Side-chain variants of an antibody Fv against a DUF3887 protein

The target is a DUF3887 domain-containing protein from Alcaligenaceae: MNFLRNAILGLLMAGTLHGAPVLAADAAAIEAENQAIKSLLTAIENKDYQQFVEPGTSDFAKLDPAQFQAVAEQIGPRLHAGYQVQRLGDYRQQRYVFSLWKISFKDGGDELVGTLNLQDGKVGGFVLR

The starting Fv, numbered sequentially along each chain, is: VH: EVQLVESGGGLVQPGGSLRLSCAASGFTFSDYFMNWVRQAPGKGLEWVGQIINKKLNYTTHYAESVKGRFTISRDDSKNSLYLQMNSLKTEDTAVYYCARANTLTFALDYWGQGTTVTVSS VL: DIVMTQTPLSLSVTPGQPASISCKSSQSLDKFLPKSWFNWVLQKPGQSPQRLIYEVSNRFSGVPDRFSGSGSGTDFTLKISRVEAEDVGVYYCMQSLQPYTFGQGTKLEIK

A model of the two together, with the target as the first chain:
Amino acid sequence: MNFLRNAILGLLMAGTLHGAPVLAADAAAIEAENQAIKSLLTAIENKDYQQFVEPGTSDFAKLDPAQFQAVAEQIGPRLHAGYQVQRLGDYRQQRYVFSLWKISFKDGGDELVGTLNLQDGKVGGFVLR
Amino acid sequence: EVQLVESGGGLVQPGGSLRLSCAASGFTFSDYFMNWVRQAPGKGLEWVGQIINKKLNYTTHYAESVKGRFTISRDDSKNSLYLQMNSLKTEDTAVYYCARANTLTFALDYWGQGTTVTVSS
Amino acid sequence: DIVMTQTPLSLSVTPGQPASISCKSSQSLDKFLPKSWFNWVLQKPGQSPQRLIYEVSNRFSGVPDRFSGSGSGTDFTLKISRVEAEDVGVYYCMQSLQPYTFGQGTKLEIK
Repeated sequence: MNFLRNAILGLLMAGTLHGAPVLAADAAAIEAENQAIKSLLTAIENKDYQQFVEPGTSDFAKLDPAQFQAVAEQIGPRLHAGYQVQRLGDYRQQRYVFSLWKISFKDGGDELVGTLNLQDGKVGGFVLR
Repeated sequence: EVQLVESGGGLVQPGGSLRLSCAASGFTFSDYFMNWVRQAPGKGLEWVGQIINKKLNYTTHYAESVKGRFTISRDDSKNSLYLQMNSLKTEDTAVYYCARANTLTFALDYWGQGTTVTVSS
Repeated sequence: DIVMTQTPLSLSVTPGQPASISCKSSQSLDKFLPKSWFNWVLQKPGQSPQRLIYEVSNRFSGVPDRFSGSGSGTDFTLKISRVEAEDVGVYYCMQSLQPYTFGQGTKLEIK
């Protein structure tokens, strides 16, 4: 049952070709995701817990600061040396939509996948794998 | 060489209090998370609680079974960890171990020899 | 609290034969990767507990390579490829998310 870590309840809707300009709404949603990913990775790079949880929901801010610090110590230097992100797509689980982001490092080491959920523009969940 | 030495165990009556100490050496004590783990006679290991390092404001965490009765503290200038135990119960009878946590993995990488607490009428 | 369930609780092994210990957590331990917050601890007879394996599969310094850990999510396994007399003791799985919890322990004995 517990396949998602720090998963937050929320739902994103796919656009259609038959109504109002849904493509514009989809583009705005993806831009919000881009901004959230940049903010989260910048906070990890800076090893700044408050910066990391600031764009999040109250549930997201329950993340253990010691756990954040441990991960930031390990991957912050890799992010600082240089990285790129690429949106891979999205999926639904338990009524929530999650976007998937590949993180590639200039050091040529192992890549990571970030899983992001937004709730009303706030980060509801973020997991690195 | 990393060393952890517990002391302060003894016999105490139910409802009593006892303070355990753990003397640390061989590492920069202020950088690490420190834990108490106990083992009742003939039983398995039970985590009691943790105190985080100075960088993260000495935050403490406790097992539900001891919340409100036990207080973990540390004195980095003395390389010492403490466990204040109040309102002791017979169920608190155990060997109490001091254990160091790696701040990246949270693994308990070094353990002391333990000190025995007996809570009995 | 995350409940850690070990099987078997007791294991008797002929020297030189393999041993396998299972541990199951009530919740996934793969939180805020790239880490898994799962560990193995050994307590030899009459001794304090000692470190064995961290992050599922990484042996601590001095741990023989006949010990190997595996697993992910909720299901974890410790294997000893050839049990030796010095391996006797109680093996505990442990998760290191707050609050830390241990399995019940598996007593390993030599036949």

Every structure and every statement about binding here comes from computation, not from experiment.

The first mutant carries VH I52→Y, in CDR-H2, and is predicted to bind better than the starting design. The isoleucine has no consistent contact with the target. The tyrosine hydrogen-bonds to target D64 and lies against both D64 and A66, where a loop runs into a helix, and nearby VH L56 gains a contact with target P65. The ring probably spans a gap that isoleucine cannot, bringing a hydroxyl within reach of the aspartate. This mutant becomes the working design.

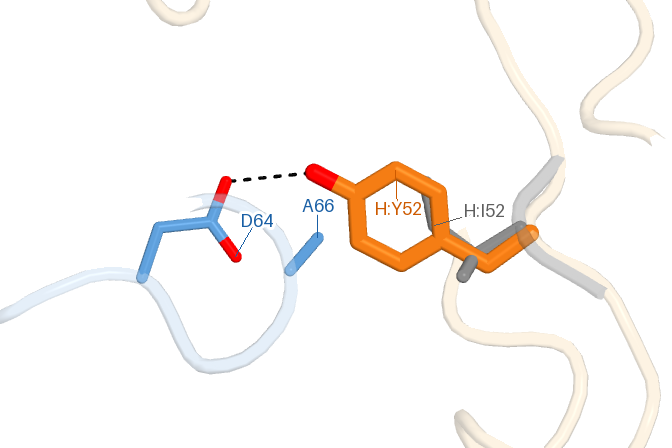
VH I52→Y is shown with the old side chain in gray, the new one in orange, and target D64 and A66 in blue. These views use one predicted model apiece and draw its polar contacts as dashes; the text goes by what most predictions agree on, which may be fewer bonds.

At the same position, VH Y52→S is predicted to weaken binding greatly. The tyrosine's contacts with target D64 and A66 give way to a complex that cannot be modelled with confidence. Serine has a hydroxyl too, but presumably holds it too close to the backbone to stand in for tyrosine, and it offers even less nonpolar bulk than the original isoleucine. VH Y52 stays.

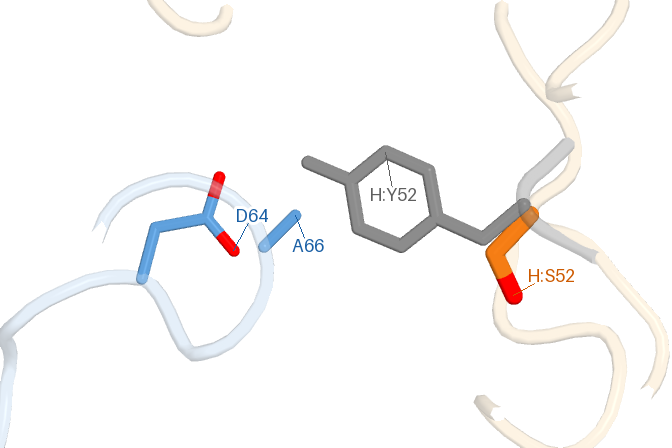
VH Y52→S is overlaid on the earlier design's pose, beside target D64 and A66.

With VL L97→N, in CDR-L3, the Fv is predicted to bind better. The leucine only grazes target Q67, whereas the asparagine forms a hydrogen bond with it, and the Fv settles into a different pose. An amide can both donate and accept hydrogen bonds, so it is a natural partner for glutamine, although the repositioning may also contribute. The mutation joins VH Y52 in the working design.

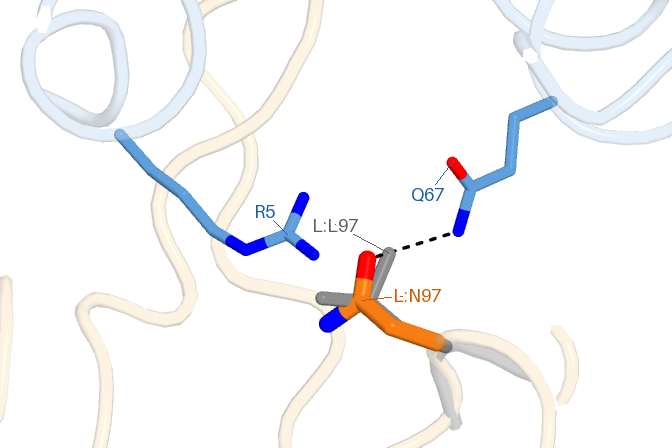
VL L97→N appears with target R5 and Q67, with the old binder superposed on the new pose.

The mutant VH F106→Y, in CDR-H3, is far inferior by the score. The phenylalanine rests on A66, Q67 and A70 of the target helix. Tyrosine keeps A66 and A70 and adds a hydrogen bond to the A66 backbone, but it leaves Q67 and the pose moves. VH L104 loses target A70, and VL F32 loses a main-chain hydrogen bond with target L128. Accommodating the hydroxyl seems to cost more across the interface than the new bond returns, and the mutation is dropped.

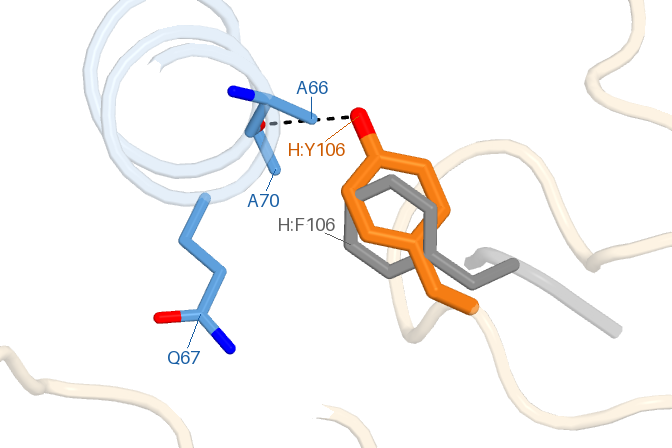
VH F106→Y is shown against target A66, Q67 and A70.

In CDR-L1, VL L33→I leaves predicted binding about the same. The leucine lies against target V71 and L128, while its β-branched isomer meets target Q74 instead. That these partners can be exchanged with so little effect suggests that the leucine's hydrophobic contacts contribute only modestly. The working design is unchanged.

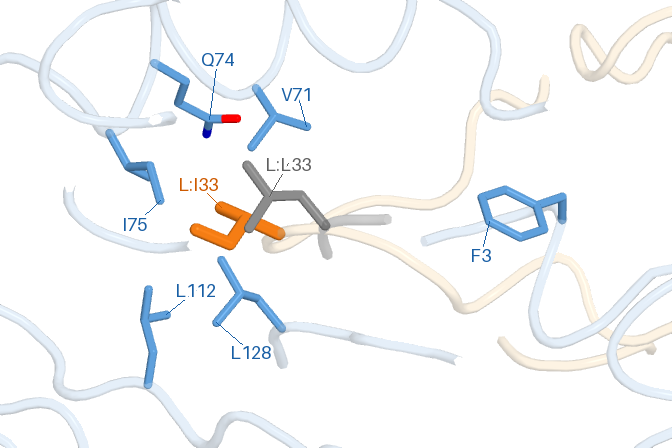
VL L33→I is shown among target residues including V71, Q74 and L128.

The next mutant combines VH Y52→E, VH L104→I and VL F32→R, and is predicted to bind far worse. No reliable pose emerges. In the working design, VH Y52 bonds to target D64, VH L104 covers target A70 and E73, and VL F32 sits among target I44, F52, F68 and V71. Glutamate would bring like charges together, and arginine would put a charge into a hydrophobic cluster. Either could be damaging, but this mutant cannot apportion the loss, and none of its mutations is kept.

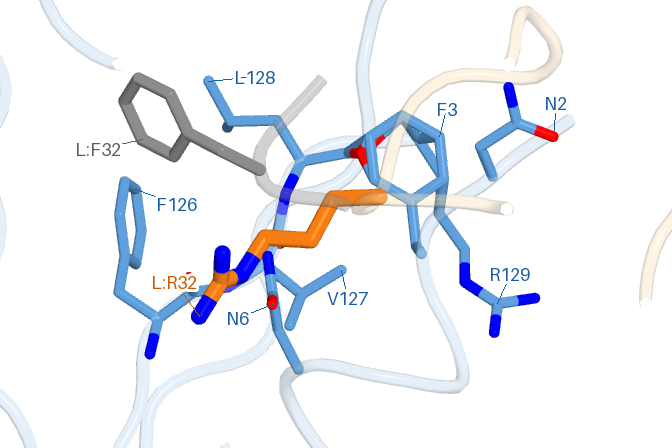
VL F32→R is overlaid on the earlier design's pose, with target residues including F126, V127, L128 and R129.

VL D30→L, in CDR-L1, is predicted to weaken binding. Neither the aspartate nor the leucine makes a lasting contact with the target, so the contacts do not explain the result. An effect on the shape or charge of the loop is possible. The working design retains VL D30.

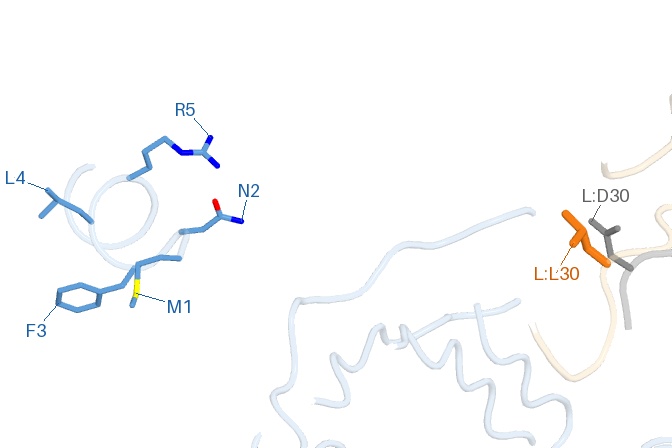
VL D30→L is shown with target M1, N2, F3, L4 and R5.

Made together, VH F106→L, VL K31→Q and VL L33→N are predicted to strengthen binding. VH L106 keeps the phenylalanine's contacts with target A66 and Q67 but gives up A70. VL Q31, like the lysine before it, only skims the target strand around V127, and VL N33 merely brushes target V71 and L128, where the leucine sat more closely. Elsewhere, VL W37 picks up target A70 as VH L104 releases it, VH L104 gains a backbone hydrogen bond to target Q74, and VL P34 meets target L112. The benefit may lie in this refitting of the neighbours, though no single mutation can be credited. All three enter the working design.

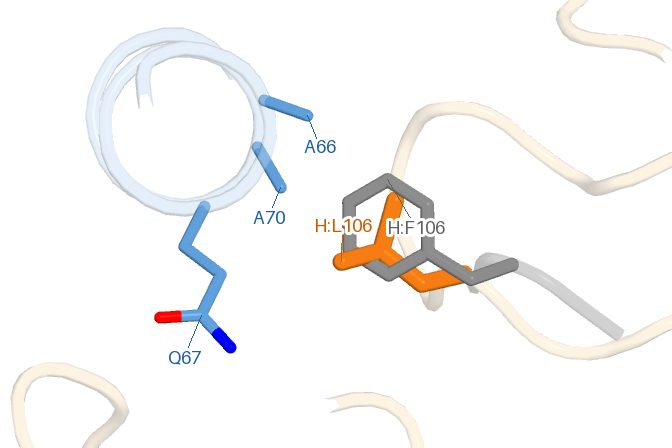
VH F106→L is shown beside target A66, Q67 and A70.

A mutant with VL Q98→Y, in CDR-L3, is inferior by the score. The glutamine scarcely reaches target D64, and the tyrosine lies against it, but the backbone hydrogen bond from VH L104 to target Q74 disappears. A ring beside a carboxylate already served by VH Y52 probably adds too little to offset that loss. VL Q98 remains.

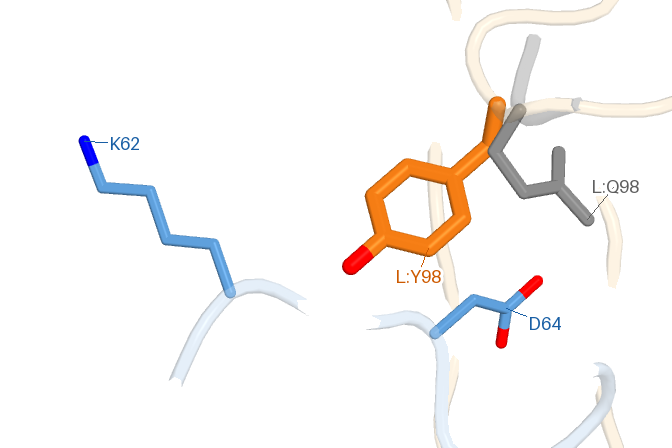
VL Q98→Y is shown with target K62 and D64.

The combination of VH L56→R, VH L106→V and VL Q98→N is predicted to bind far worse, and the Fv can no longer be placed on the target with confidence. Beforehand, VH L56 covers target P65 and A66, VH L106 covers target A66 and Q67, and VL Q98 lightly touches target D64. Arginine may be a poor match for a small nonpolar patch, and valine may be too short to reach the helix, but their effects cannot be separated. The working design stands.

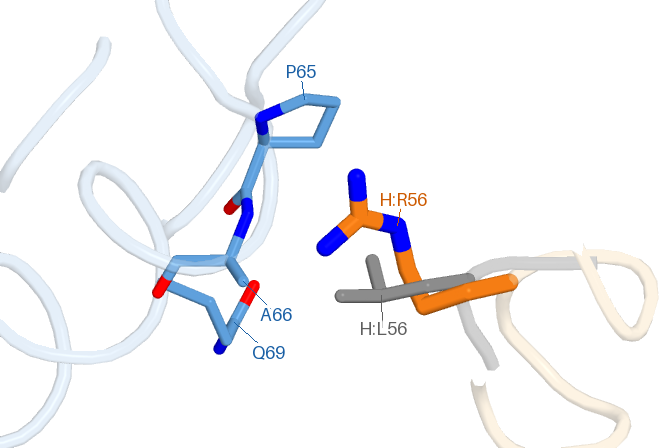
VH L56→R is overlaid on the earlier design's pose, near target P65, A66 and Q69.

VL Q31→W makes little difference to predicted binding. The glutamine's glancing contacts with target V127 and L128 are replaced by an equally faint one with target L63. The pose shifts, and VL F32 loses touch with target I44. Even a large ring finds little to hold here, which suggests a peripheral position, and VL Q31 is retained.

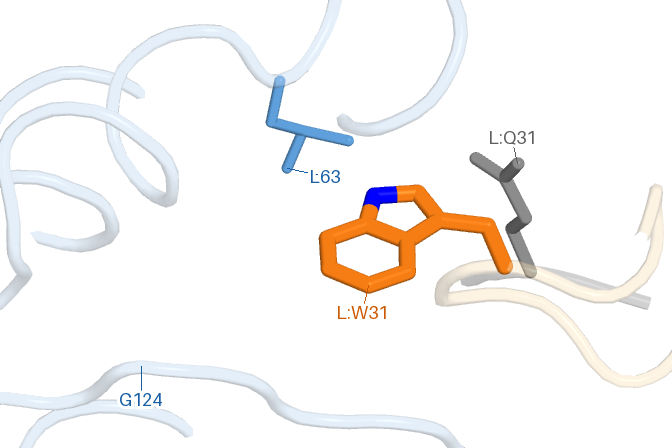
VL Q31→W is shown with target L63 and G124.

The mutant bearing VH L104→I, VH L106→I and VL F32→H is far inferior by the score. In an altered pose, both isoleucines still meet the target helix, VH I104 at E73 and Q74 and VH I106 at Q67 and A70, although VH I104 lacks the leucine's backbone hydrogen bond. VL F32 had nestled among target I44, F52, L63, Q67, F68 and V71, whereas the more polar histidine only grazes target V127 and R129. VL P34 also leaves target L112. New hydrogen bonds, from VL D30 to target R129 and from VL K35 to target Q74, do not compensate. Vacating the hydrophobic cluster is a plausible cause, though it is not tested alone. None of these mutations is carried forward.

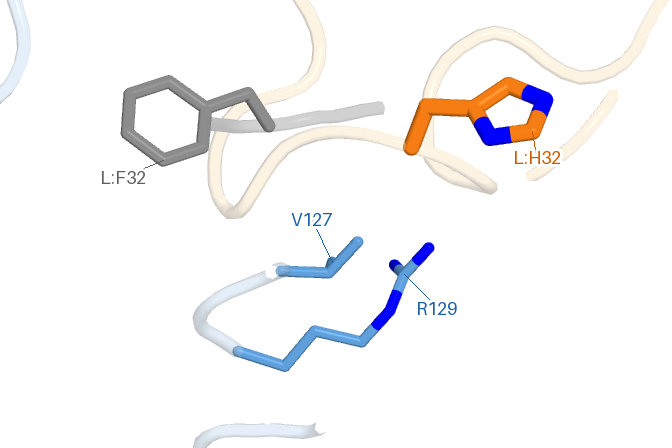
VL F32→H appears with target V127 and R129, with the old binder superposed on the new pose.

VH Y52→W is predicted to weaken binding greatly. Tryptophan lies against target P65 and A66 but does not reproduce the tyrosine's hydrogen bond to target D64. VH L56 loses target P65, VH L104 its bond to target Q74, and VL P34 its contact with target L112. An aromatic ring alone therefore seems insufficient, and the bulkier indole may unsettle the surrounding fit. The working design keeps its tyrosine.

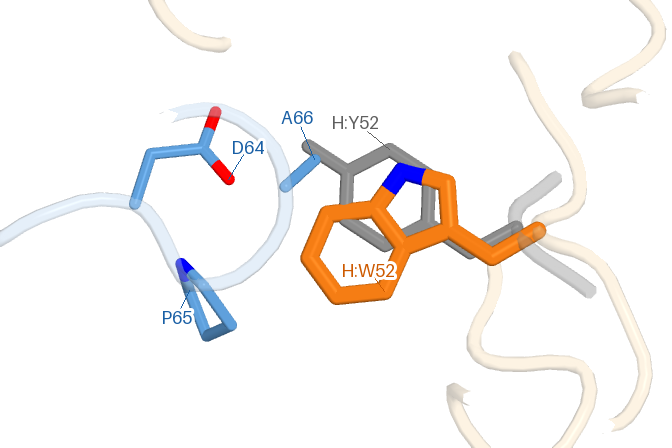
VH Y52→W is shown beside target D64, P65 and A66.

With VH Y52→E on its own, the Fv is predicted to bind far worse. Where tyrosine bonds to target D64 and rests on A66, glutamate yields no trustworthy pose, probably because it removes the ring and sets one carboxylate against another. This mutation might thus have sufficed to undo the earlier triple mutant that contained it, although the working design has since changed. It is not adopted.

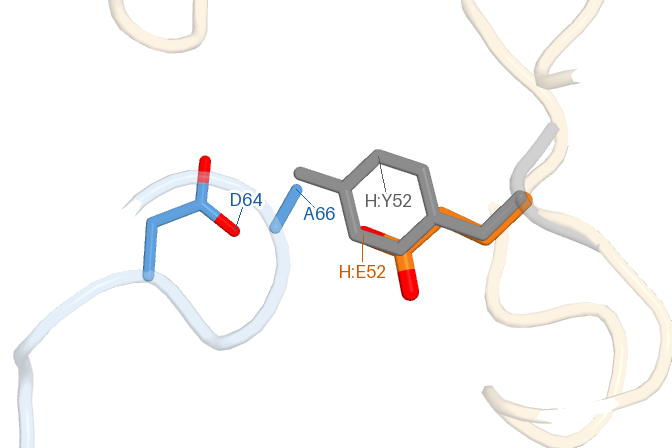
VH Y52→E is overlaid on the earlier design's pose, next to target D64 and A66.

VH L56→P, in CDR-H2, is predicted to bind worse. Leucine spans target P65 and A66, while proline reaches only P65. The bond from VH L104 to target Q74 and the contact of VL P34 with target L112 are lost as well. Proline's shorter reach and constrained backbone may alter how the Fv sits, and VH L56 is kept.

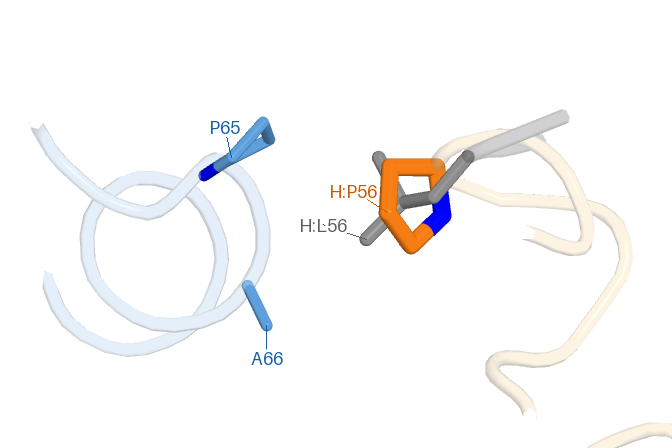
VH L56→P is shown with target P65 and A66.

The best design of the series carries VH I52→Y and F106→L together with VL K31→Q, L33→N and L97→N. It is predicted to bind far better than the starting design, and its interface is modelled with moderate confidence.

Its sequence is: VH: EVQLVESGGGLVQPGGSLRLSCAASGFTFSDYFMNWVRQAPGKGLEWVGQIYNKKLNYTTHYAESVKGRFTISRDDSKNSLYLQMNSLKTEDTAVYYCARANTLTLALDYWGQGTTVTVSS VL: DIVMTQTPLSLSVTPGQPASISCKSSQSLDQFNPKSWFNWVLQKPGQSPQRLIYEVSNRFSGVPDRFSGSGSGTDFTLKISRVEAEDVGVYYCMQSNQPYTFGQGTKLEIK

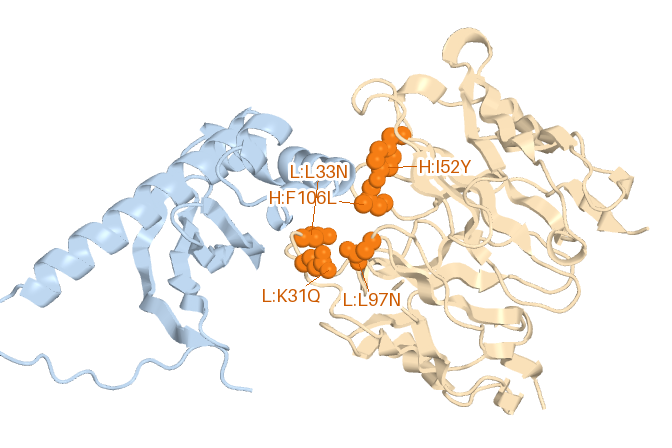
The final complex is shown with the target in pale blue, the Fv in pale orange, and the side chains that differ from the start as orange spheres.

The predictions favor a binder that covers the target helix from P65 to Q74 with nonpolar side chains and supplies hydrogen-bond partners for target D64 and Q67. The clearest preference is for tyrosine at VH 52, which both bonds to D64 and covers A66, and which outranks isoleucine, serine, tryptophan and glutamate. At VL 97, asparagine suits target Q67 better than leucine does. VH F33, L56, L104 and L106 and VL W37 line the helix, with backbone hydrogen bonds from VH L104 to target Q74 and from VL S96 to target Q67. VL P34 rests on target L112, and VL F32 occupies the hydrophobic cluster around target F52, F68 and V71. A nonpolar ring appears to be favored in that cluster, though the evidence comes only from combined mutations.

VL 31 and VL 33 tolerate the substitutions tried. The predictions disfavor an acid facing target D64, tyrosine at VH 106 or VL 98, proline at VH 56, leucine at VL 30 and, less certainly, a polar or charged residue at VL 32. They also show that a new local contact can accompany a worse overall fit, so each mutation is best judged by what happens across the whole interface.